The target was an MmcQ/YjbR family DNA-binding protein from Oscillospiraceae.

Target sequence: MNEKQLLNLCLRFPDACVDYPFRDDNTPVLRHRGNRKWFGMILHLNGELCINLKCEPEKAEFWRSTYSGVTPAWHMNKLHWNTVYPNKAIPLRDLQEMIEDSYQLTQSHQKGKSV

Starting minibinder sequence: MLTEEEVIKEFKKMSLSDRKEVYKRLKAELLEGAEEDPKDQDVAALVEVAIQDAEDFGDDEEVAKDILISVFFNLSDKEKAILIKVATEVLQ

Co-folded model of the target and the binder:
Amino acid sequence: MNEKQLLNLCLRFPDACVDYPFRDDNTPVLRHRGNRKWFGMILHLNGELCINLKCEPEKAEFWRSTYSGVTPAWHMNKLHWNTVYPNKAIPLRDLQEMIEDSYQLTQSHQKGKSV
Amino acid sequence: MLTEEEVIKEFKKMSLSDRKEVYKRLKAELLEGAEEDPKDQDVAALVEVAIQDAEDFGDDEEVAKDILISVFFNLSDKEKAILIKVATEVLQ
């Protein structure tokens, strides 16, 4: 898949938006519109398409042990972020789960939905 | 002025508010310098994710250390000197 396809997968969530905070390389950053938190960063490492996604530490270790295309994140803390290579034999279903997890982990903390 | 190792040691003892203040000041100085060095804008964007992670994991001292180490890893020597300066000022 290419960068545009990957970006479109990230933008399917209700509060997802994209901006470009980097001056020189037009790196897309996926944010929640409401709280402005990052849930993804689409980048290229050695010419390969990647996305940084937030993940709980135990699940991050599971993905890293399962796929060579999942590594500790570049540029971000390695405990809670993975770098994911979507074109390194990662099933689309698992990629979509990784994206959804990152989106959910960065949602605003809402106590008592009954309010 | 503190060394990088001393900053890392003292940083995990700081309050969450003081730790966030270090990152906010670093980001502001990097953005101010970006007219002379455009790469400082790119690093300032990465500091924003450190602020986000500090807020999300606020009370965990070892996570605070891991976040700071990732910030130092992204910085040039000039930018590291800025972080050390700001951290030293906040600690006073």

All structures and effects on binding were computed predictions rather than measurements.

## Design 1

The binder received Lys39→Ile, Leu46→Trp and Ile67→Ala. Lys39 had no stable partner, Leu46 lay against target Phe22, Met41 and His75, and Ile67 met target Asn77. Predicted binding was much stronger, and this became the parent sequence. Trp46 kept leucine's partners and added target Trp74 and Met76, Ile39 reached target Arg23, and Ala67 only grazed Asn77. Fuller coverage of a hydrophobic patch probably helped, although no mutation was tested alone.

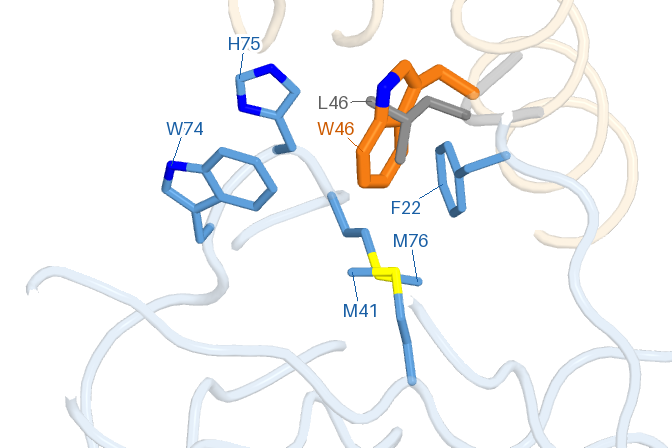
Leu46→Trp (old side chain gray, new orange) with target Phe22, Met41, Trp74, His75 and Met76 (blue). Dashes in these pictures mark polar contacts in a single prediction; the text follows the consensus of the predictions, so the two can differ.

## Design 2

Asp56→Trp and Glu79→Asp altered binder residues that formed, respectively, salt bridges with target Lys37 and Lys54 and a hydrogen bond to target His75. The calculation strongly disfavored the pair. Trp56 rested on target Lys54, His80 and Leu105, while Asp79 made no lasting contact. The new packing apparently could not replace the polar interactions.

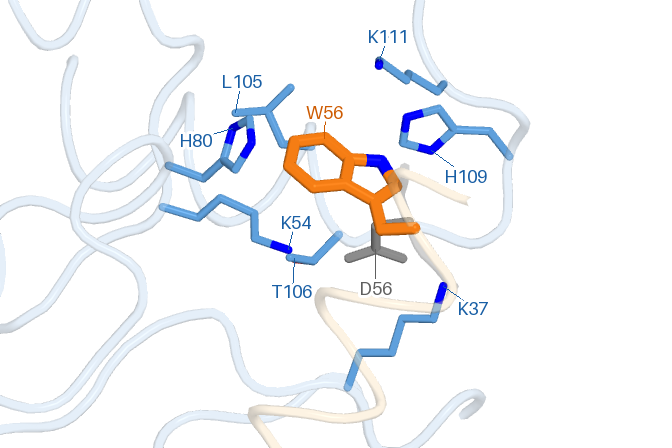
Asp56→Trp with nearby target residues, including Lys37, Lys54, His80 and Leu105.

## Design 3

This design combined Gln41→Asp and Ser70→Asn. Gln41 had hydrogen-bonded to the backbone of target Pro21 and touched target Arg23, while Ser70 brushed target Asn77. It was predicted to bind much more weakly. Asn70 settled against Asn77, but Asp41 scarcely reached Pro21, plausibly because aspartate is shorter and lacks glutamine's hydrogen-bond donor.

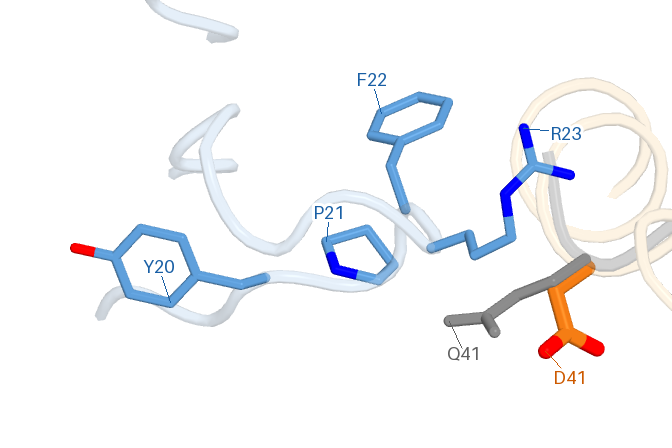
Gln41→Asp beside target Tyr20, Pro21, Phe22 and Arg23.

## Design 4

Gln41→His, Glu55→Met and Ser76→Thr came next. Gln41 engaged target Pro21 and Arg23, Glu55 had no consistent partner, and Ser76 skimmed target His75. The mutations were predicted to diminish binding greatly. His41 retained only Arg23, and neither Met55 nor Thr76 held the target, making the lost Pro21 hydrogen bond a likely cause.

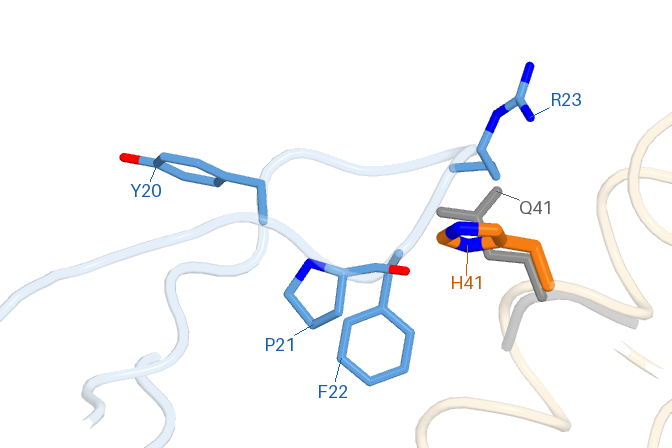
Gln41→His with target Tyr20 through Arg23.

## Design 5

Trp46→Met accompanied the reversions Ile39→Lys and Ala67→Ile. Trp46 had covered the target's hydrophobic patch, Ile39 touched target Arg23, and Ala67 grazed target Asn77. Predicted binding was far weaker. The binder shifted, Lys39 left Arg23, and Ile67 regained Asn77. Met46 contacted target Phe22, Trp38 and His75 but missed Met41, Trp74 and Met76, suggesting that a flexible chain filled the patch poorly.

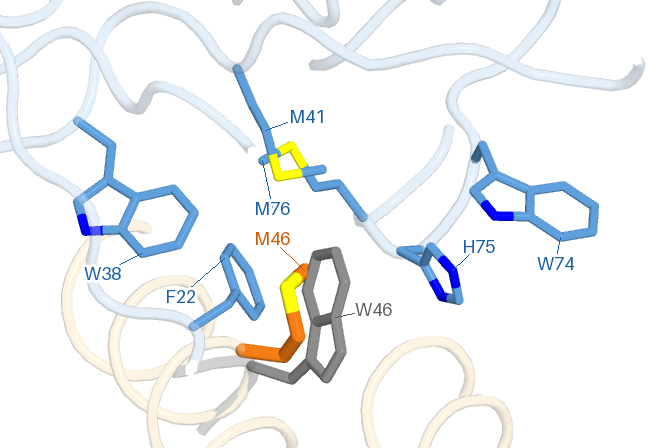
Trp46→Met among target Phe22, Trp38, Met41, Trp74, His75 and Met76.

## Design 6

Glu48→Lys and Asp53→Asn replaced two binder acids. Glu48 had a salt bridge with target Arg31 and a hydrogen bond to target Trp38, and Asp53 hydrogen-bonded to target Trp81. The design was heavily disfavored by the calculation. No reliable binding arrangement emerged, possibly because Lys48 would repel Arg31.

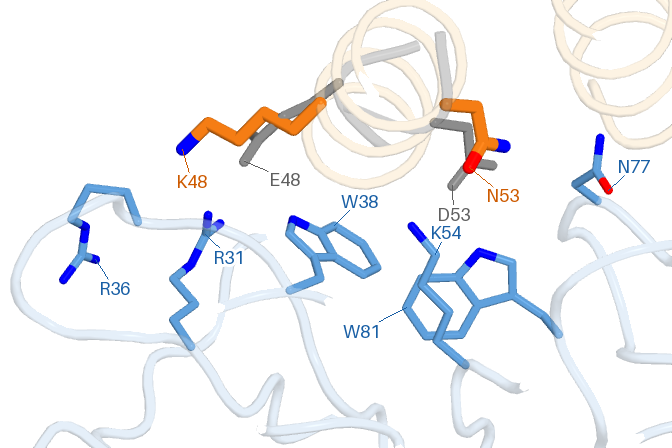
Glu48→Lys and Asp53→Asn laid onto the parent's pose, near target Arg31, Trp38, Lys54 and Trp81.

## Design 7

The mutations were Gln41→Phe and Asn74→Leu. Gln41 had hydrogen-bonded to target Pro21, and Asn74 to target His75 and Met76. The variant was predicted to bind far more weakly. Phe41 lay against target Arg23 and Leu74 against His75, but those hydrogen bonds disappeared. Nonpolar contact seemed a poor substitute.

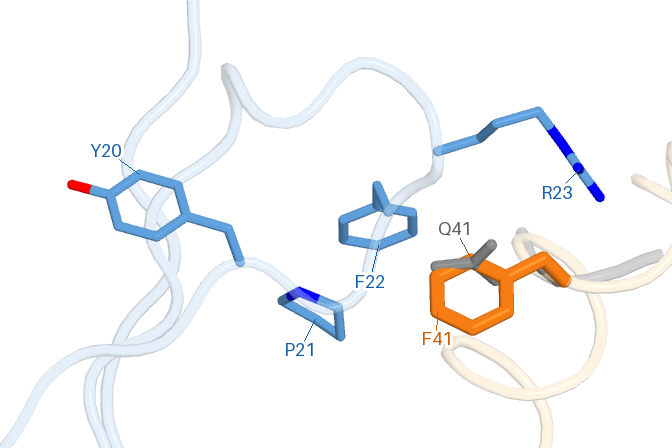
Gln41→Phe alongside target Tyr20, Pro21, Phe22 and Arg23.

## Design 8

Glu55→Asp and Ser76→Asp changed the binder's periphery, where Glu55 lacked a stable partner and Ser76 lightly touched target His75. The pair was predicted to boost binding and was carried into the parent sequence. Contacts at both positions stayed the same and did not explain the gain. Elsewhere, binder Asp56 and Phe57 gained packing with target Lys37 and Lys54, respectively, which may have contributed.

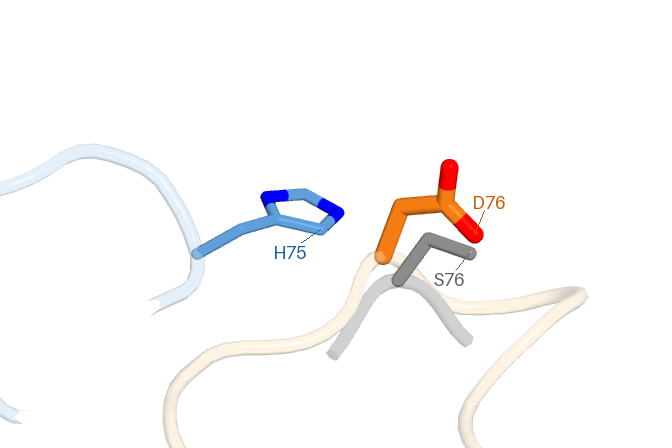
Ser76→Asp next to target His75.

## Design 9

Ile39→Trp, Ala45→Thr and Asp59→Ala were introduced together. Ile39 had contacted target Arg23, Ala45 sat against target Phe22 and Trp38, and Asp59 brushed target Lys113 and Ser114. Predicted binding weakened sharply, and the binder could not be placed with confidence. Branched threonine might have crowded the aromatic rings, though the other mutations could also have been responsible.

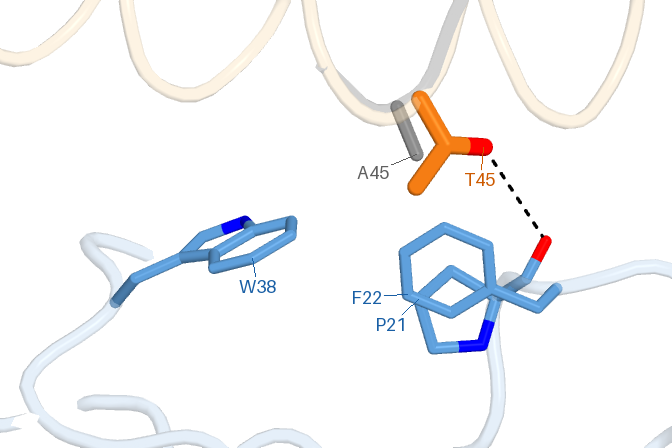
Ala45→Thr with target Pro21, Phe22 and Trp38.

## Design 10

Trp46→Asp was paired with Gln52→Tyr. Trp46 had occupied the target's hydrophobic patch, while Gln52 lay along target Lys37 and Trp38 and hydrogen-bonded to the latter's backbone. The calculation strongly disfavored this design and gave no dependable complex. Burying a charge in the patch was probably costly, as losing the glutamine's bond may have been.

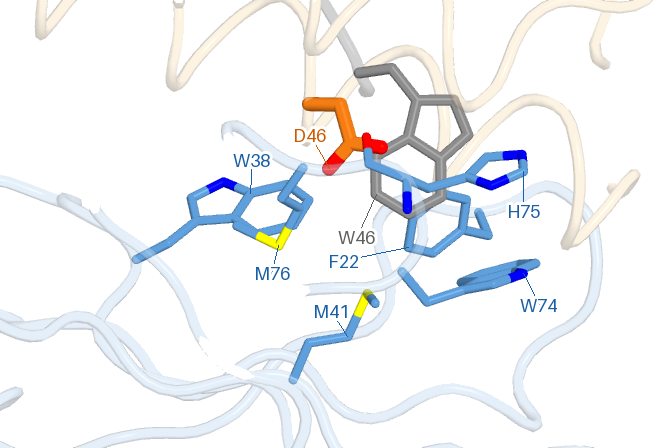
Trp46→Asp laid onto the parent's pose, among target residues including Phe22, Met41, Trp74 and Met76.

## Design 11

Trp46→Phe changed the same patch-filling residue, and Asp76→Ser reverted a binder position in marginal contact with target His75. Predicted binding was essentially unchanged, and the parent sequence was retained. Phe46 kept all of tryptophan's partners and Ser76 still skimmed His75, suggesting that a smaller aromatic ring sufficed.

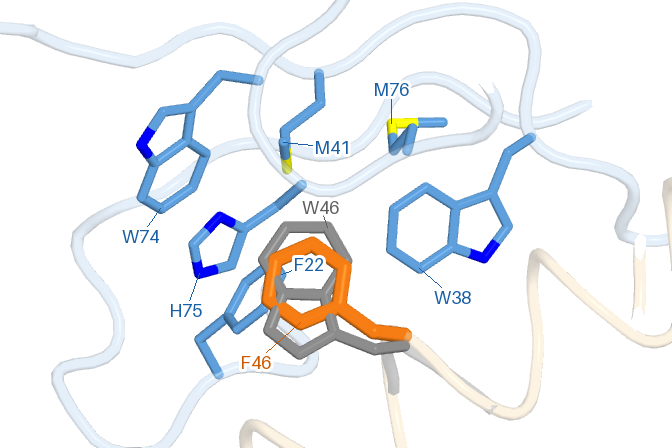
Trp46→Phe with target Phe22, Trp38, Met41, Trp74, His75 and Met76.

## Design 12

Gln41→Pro and Phe57→Gln replaced the binder's hydrogen-bond donor to target Pro21 and a ring resting on target Lys54 and His80. They were predicted to diminish binding substantially. Gln57 hydrogen-bonded to Lys54 and still met His80, but Pro41 touched only target Arg23. The missing Pro21 bond, or helix strain from proline, could have been the cause.

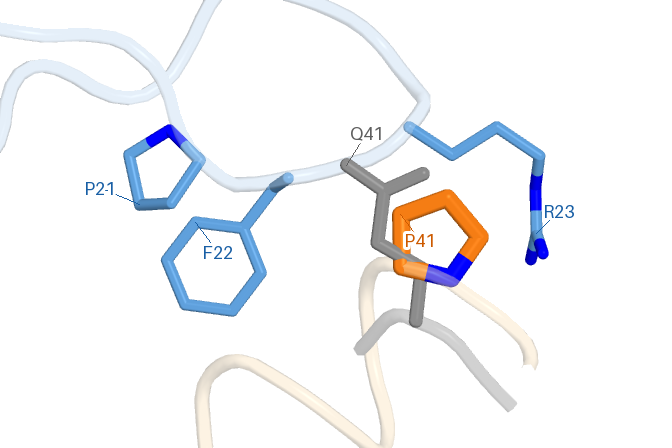
Gln41→Pro beside target Pro21, Phe22 and Arg23.

## Design 13

This design carried Asp59→Arg, Val63→Met and Glu79→Phe. Asp59 had glancing contact with target Lys113 and Ser114, as did Val63 with target Leu79 and His80, while binder Glu79 hydrogen-bonded to target His75. Much weaker binding was predicted. Met63 leaned on His80, but Arg59 and Phe79 found no stable partners. Losing the His75 bond or adding positive charge near Lys113 may have hurt.

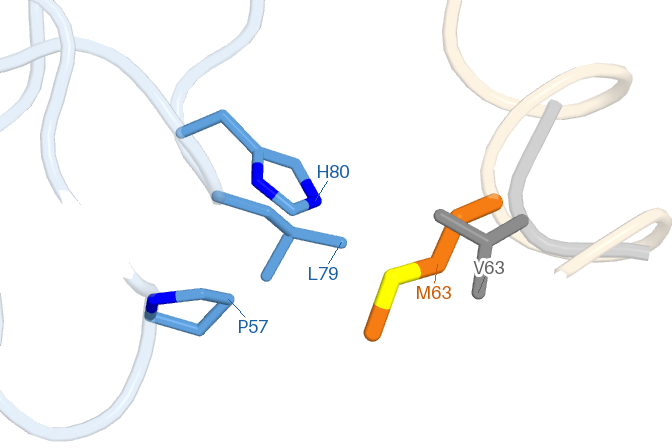
Val63→Met with target Pro57, Leu79 and His80.

## Design 14

Ile39→Leu, Asp53→Glu and Glu79→Leu followed. Ile39 had touched target Arg23, while Asp53 and Glu79 hydrogen-bonded to target Trp81 and His75, respectively. The combination was heavily disfavored by the calculation. Leu39 kept Arg23, and Glu53 kept Trp81 while adding a salt bridge to target Lys54. However, binder Phe57 lost Lys54 and binder Leu79 hardly reached His75, losses that perhaps outweighed the new bridge.

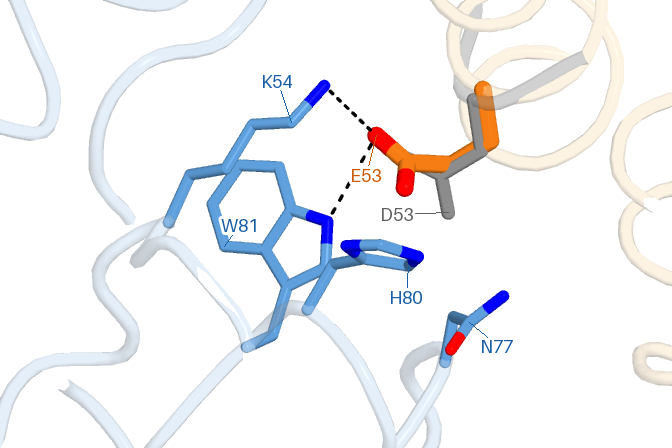
Asp53→Glu near target Lys54, Asn77, His80 and Trp81.

## Design 15

Leu75→Phe and Glu79→Asp altered binder residues that held target His75 by packing and hydrogen bonding, respectively. The design was predicted to bind much more weakly. Neither replacement maintained contact, and binder Asn74 lost its hydrogen bonds to target His75, Met76 and Lys78, suggesting a wider disruption along this target loop.

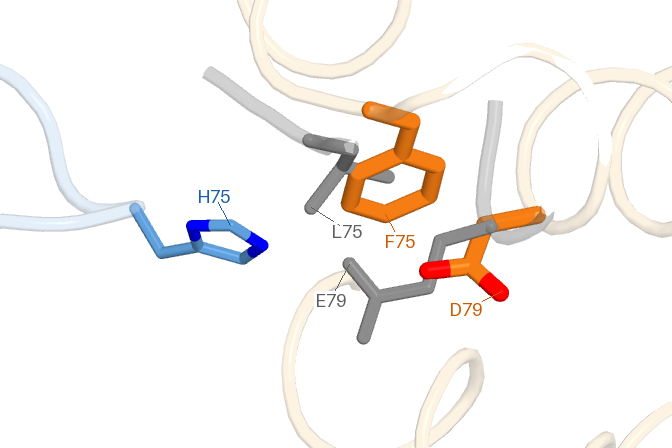
Binder Leu75→Phe and Glu79→Asp around target His75.

## Design 16

Asp56→Asn came with Val63→Gly. Asp56 had formed salt bridges with target Lys37 and Lys54, and Val63 grazed target Leu79 and His80. Predicted binding was far weaker. Asn56 hydrogen-bonded to both lysines, while Gly63 lost touch with the target. The missing charge or glycine's tendency to destabilize helices may have been responsible.

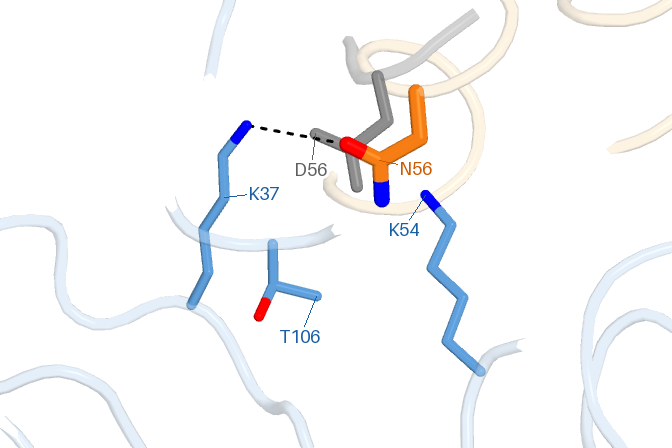
Asp56→Asn with target Lys37, Lys54 and Thr106.

## Design 17

The binder received Glu48→Val, Phe57→Gln and Asp76→His. Glu48 had bonded to target Arg31 and Trp38, Phe57 rested on target Lys54 and His80, and Asp76 brushed target His75. These mutations were predicted to diminish binding greatly. The complex was too uncertain to assign contacts, but removal of the Arg31 salt bridge was a plausible contributor.

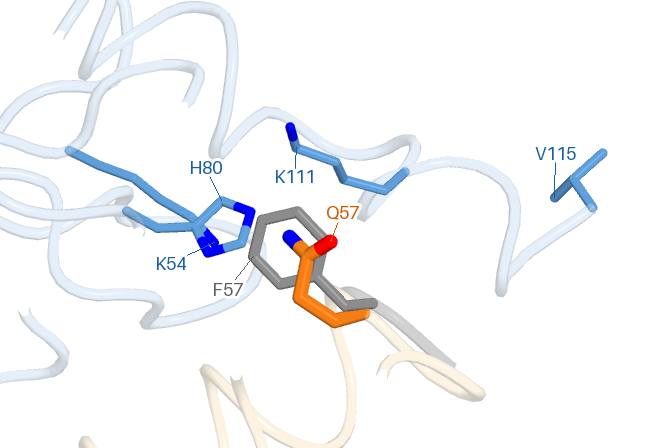
Phe57→Gln with target Lys54, His80, Lys111 and Val115.

## Design 18

Glu48→Gln, Asp56→Gln and Leu75→Val were combined. Glu48 had paired with target Arg31, Asp56 with target Lys37 and Lys54, and binder Leu75 lay against target His75. The calculation strongly disfavored the design and left its placement unresolved. Neutralizing both acids probably removed much of the attraction to these basic residues.

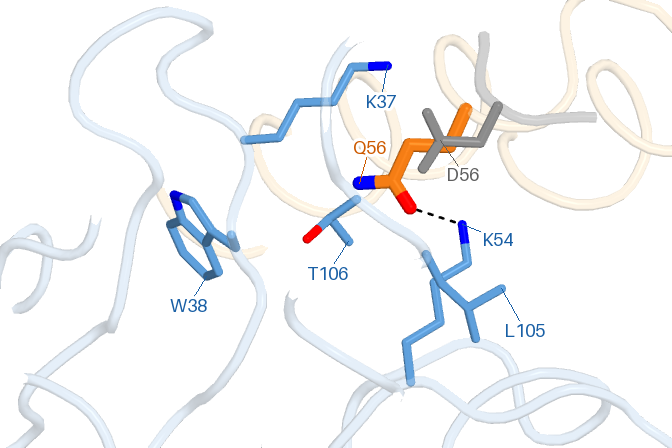
Asp56→Gln near target Lys37, Trp38, Lys54, Leu105 and Thr106.

## What the predictions favored

Design 8 was the best overall and was predicted to bind far more tightly than the starting minibinder. It carried Lys39→Ile, Leu46→Trp, Glu55→Asp, Ile67→Ala and Ser76→Asp.

Final sequence: MLTEEEVIKEFKKMSLSDRKEVYKRLKAELLEGAEEDPIDQDVAAWVEVAIQDADDFGDDEEVAKDALISVFFNLDDKEKAILIKVATEVLQ

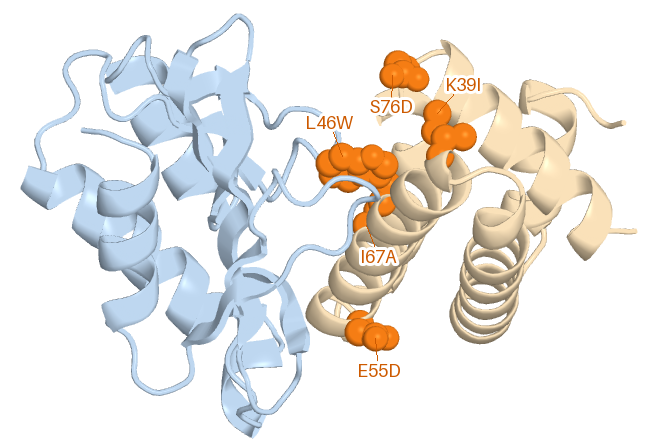
The final complex, with the target pale blue, the binder pale orange and side chains differing from the start as orange spheres.

Because every design changed several residues, preferences at single positions remained inferences. The binder's third helix carried most of the interface. There, the predictions favored an aromatic residue, Trp or Phe, at position 46, against target Phe22, Met41, Trp74, His75 and Met76. They also favored acids at binder positions 48 and 56, facing target Arg31, Lys37 and Lys54, and Gln41 as a donor to the backbone of target Pro21. Beyond that helix, polar Asn74, aliphatic Leu75 and the long acid Glu79 of the binder held the target loop around His75.

The best design also kept small Ala45 and hydrogen-bonding Gln52 against target Trp38, Asp53 at target Trp81, and Phe57 on target Lys54 and His80. The predictions argued against Met or Asp at binder position 46, neutralizing or reversing the acids at 48 and 56, and giving up the hydrogen bonds of Gln41, Asn74 or Glu79, even when new contacts formed elsewhere.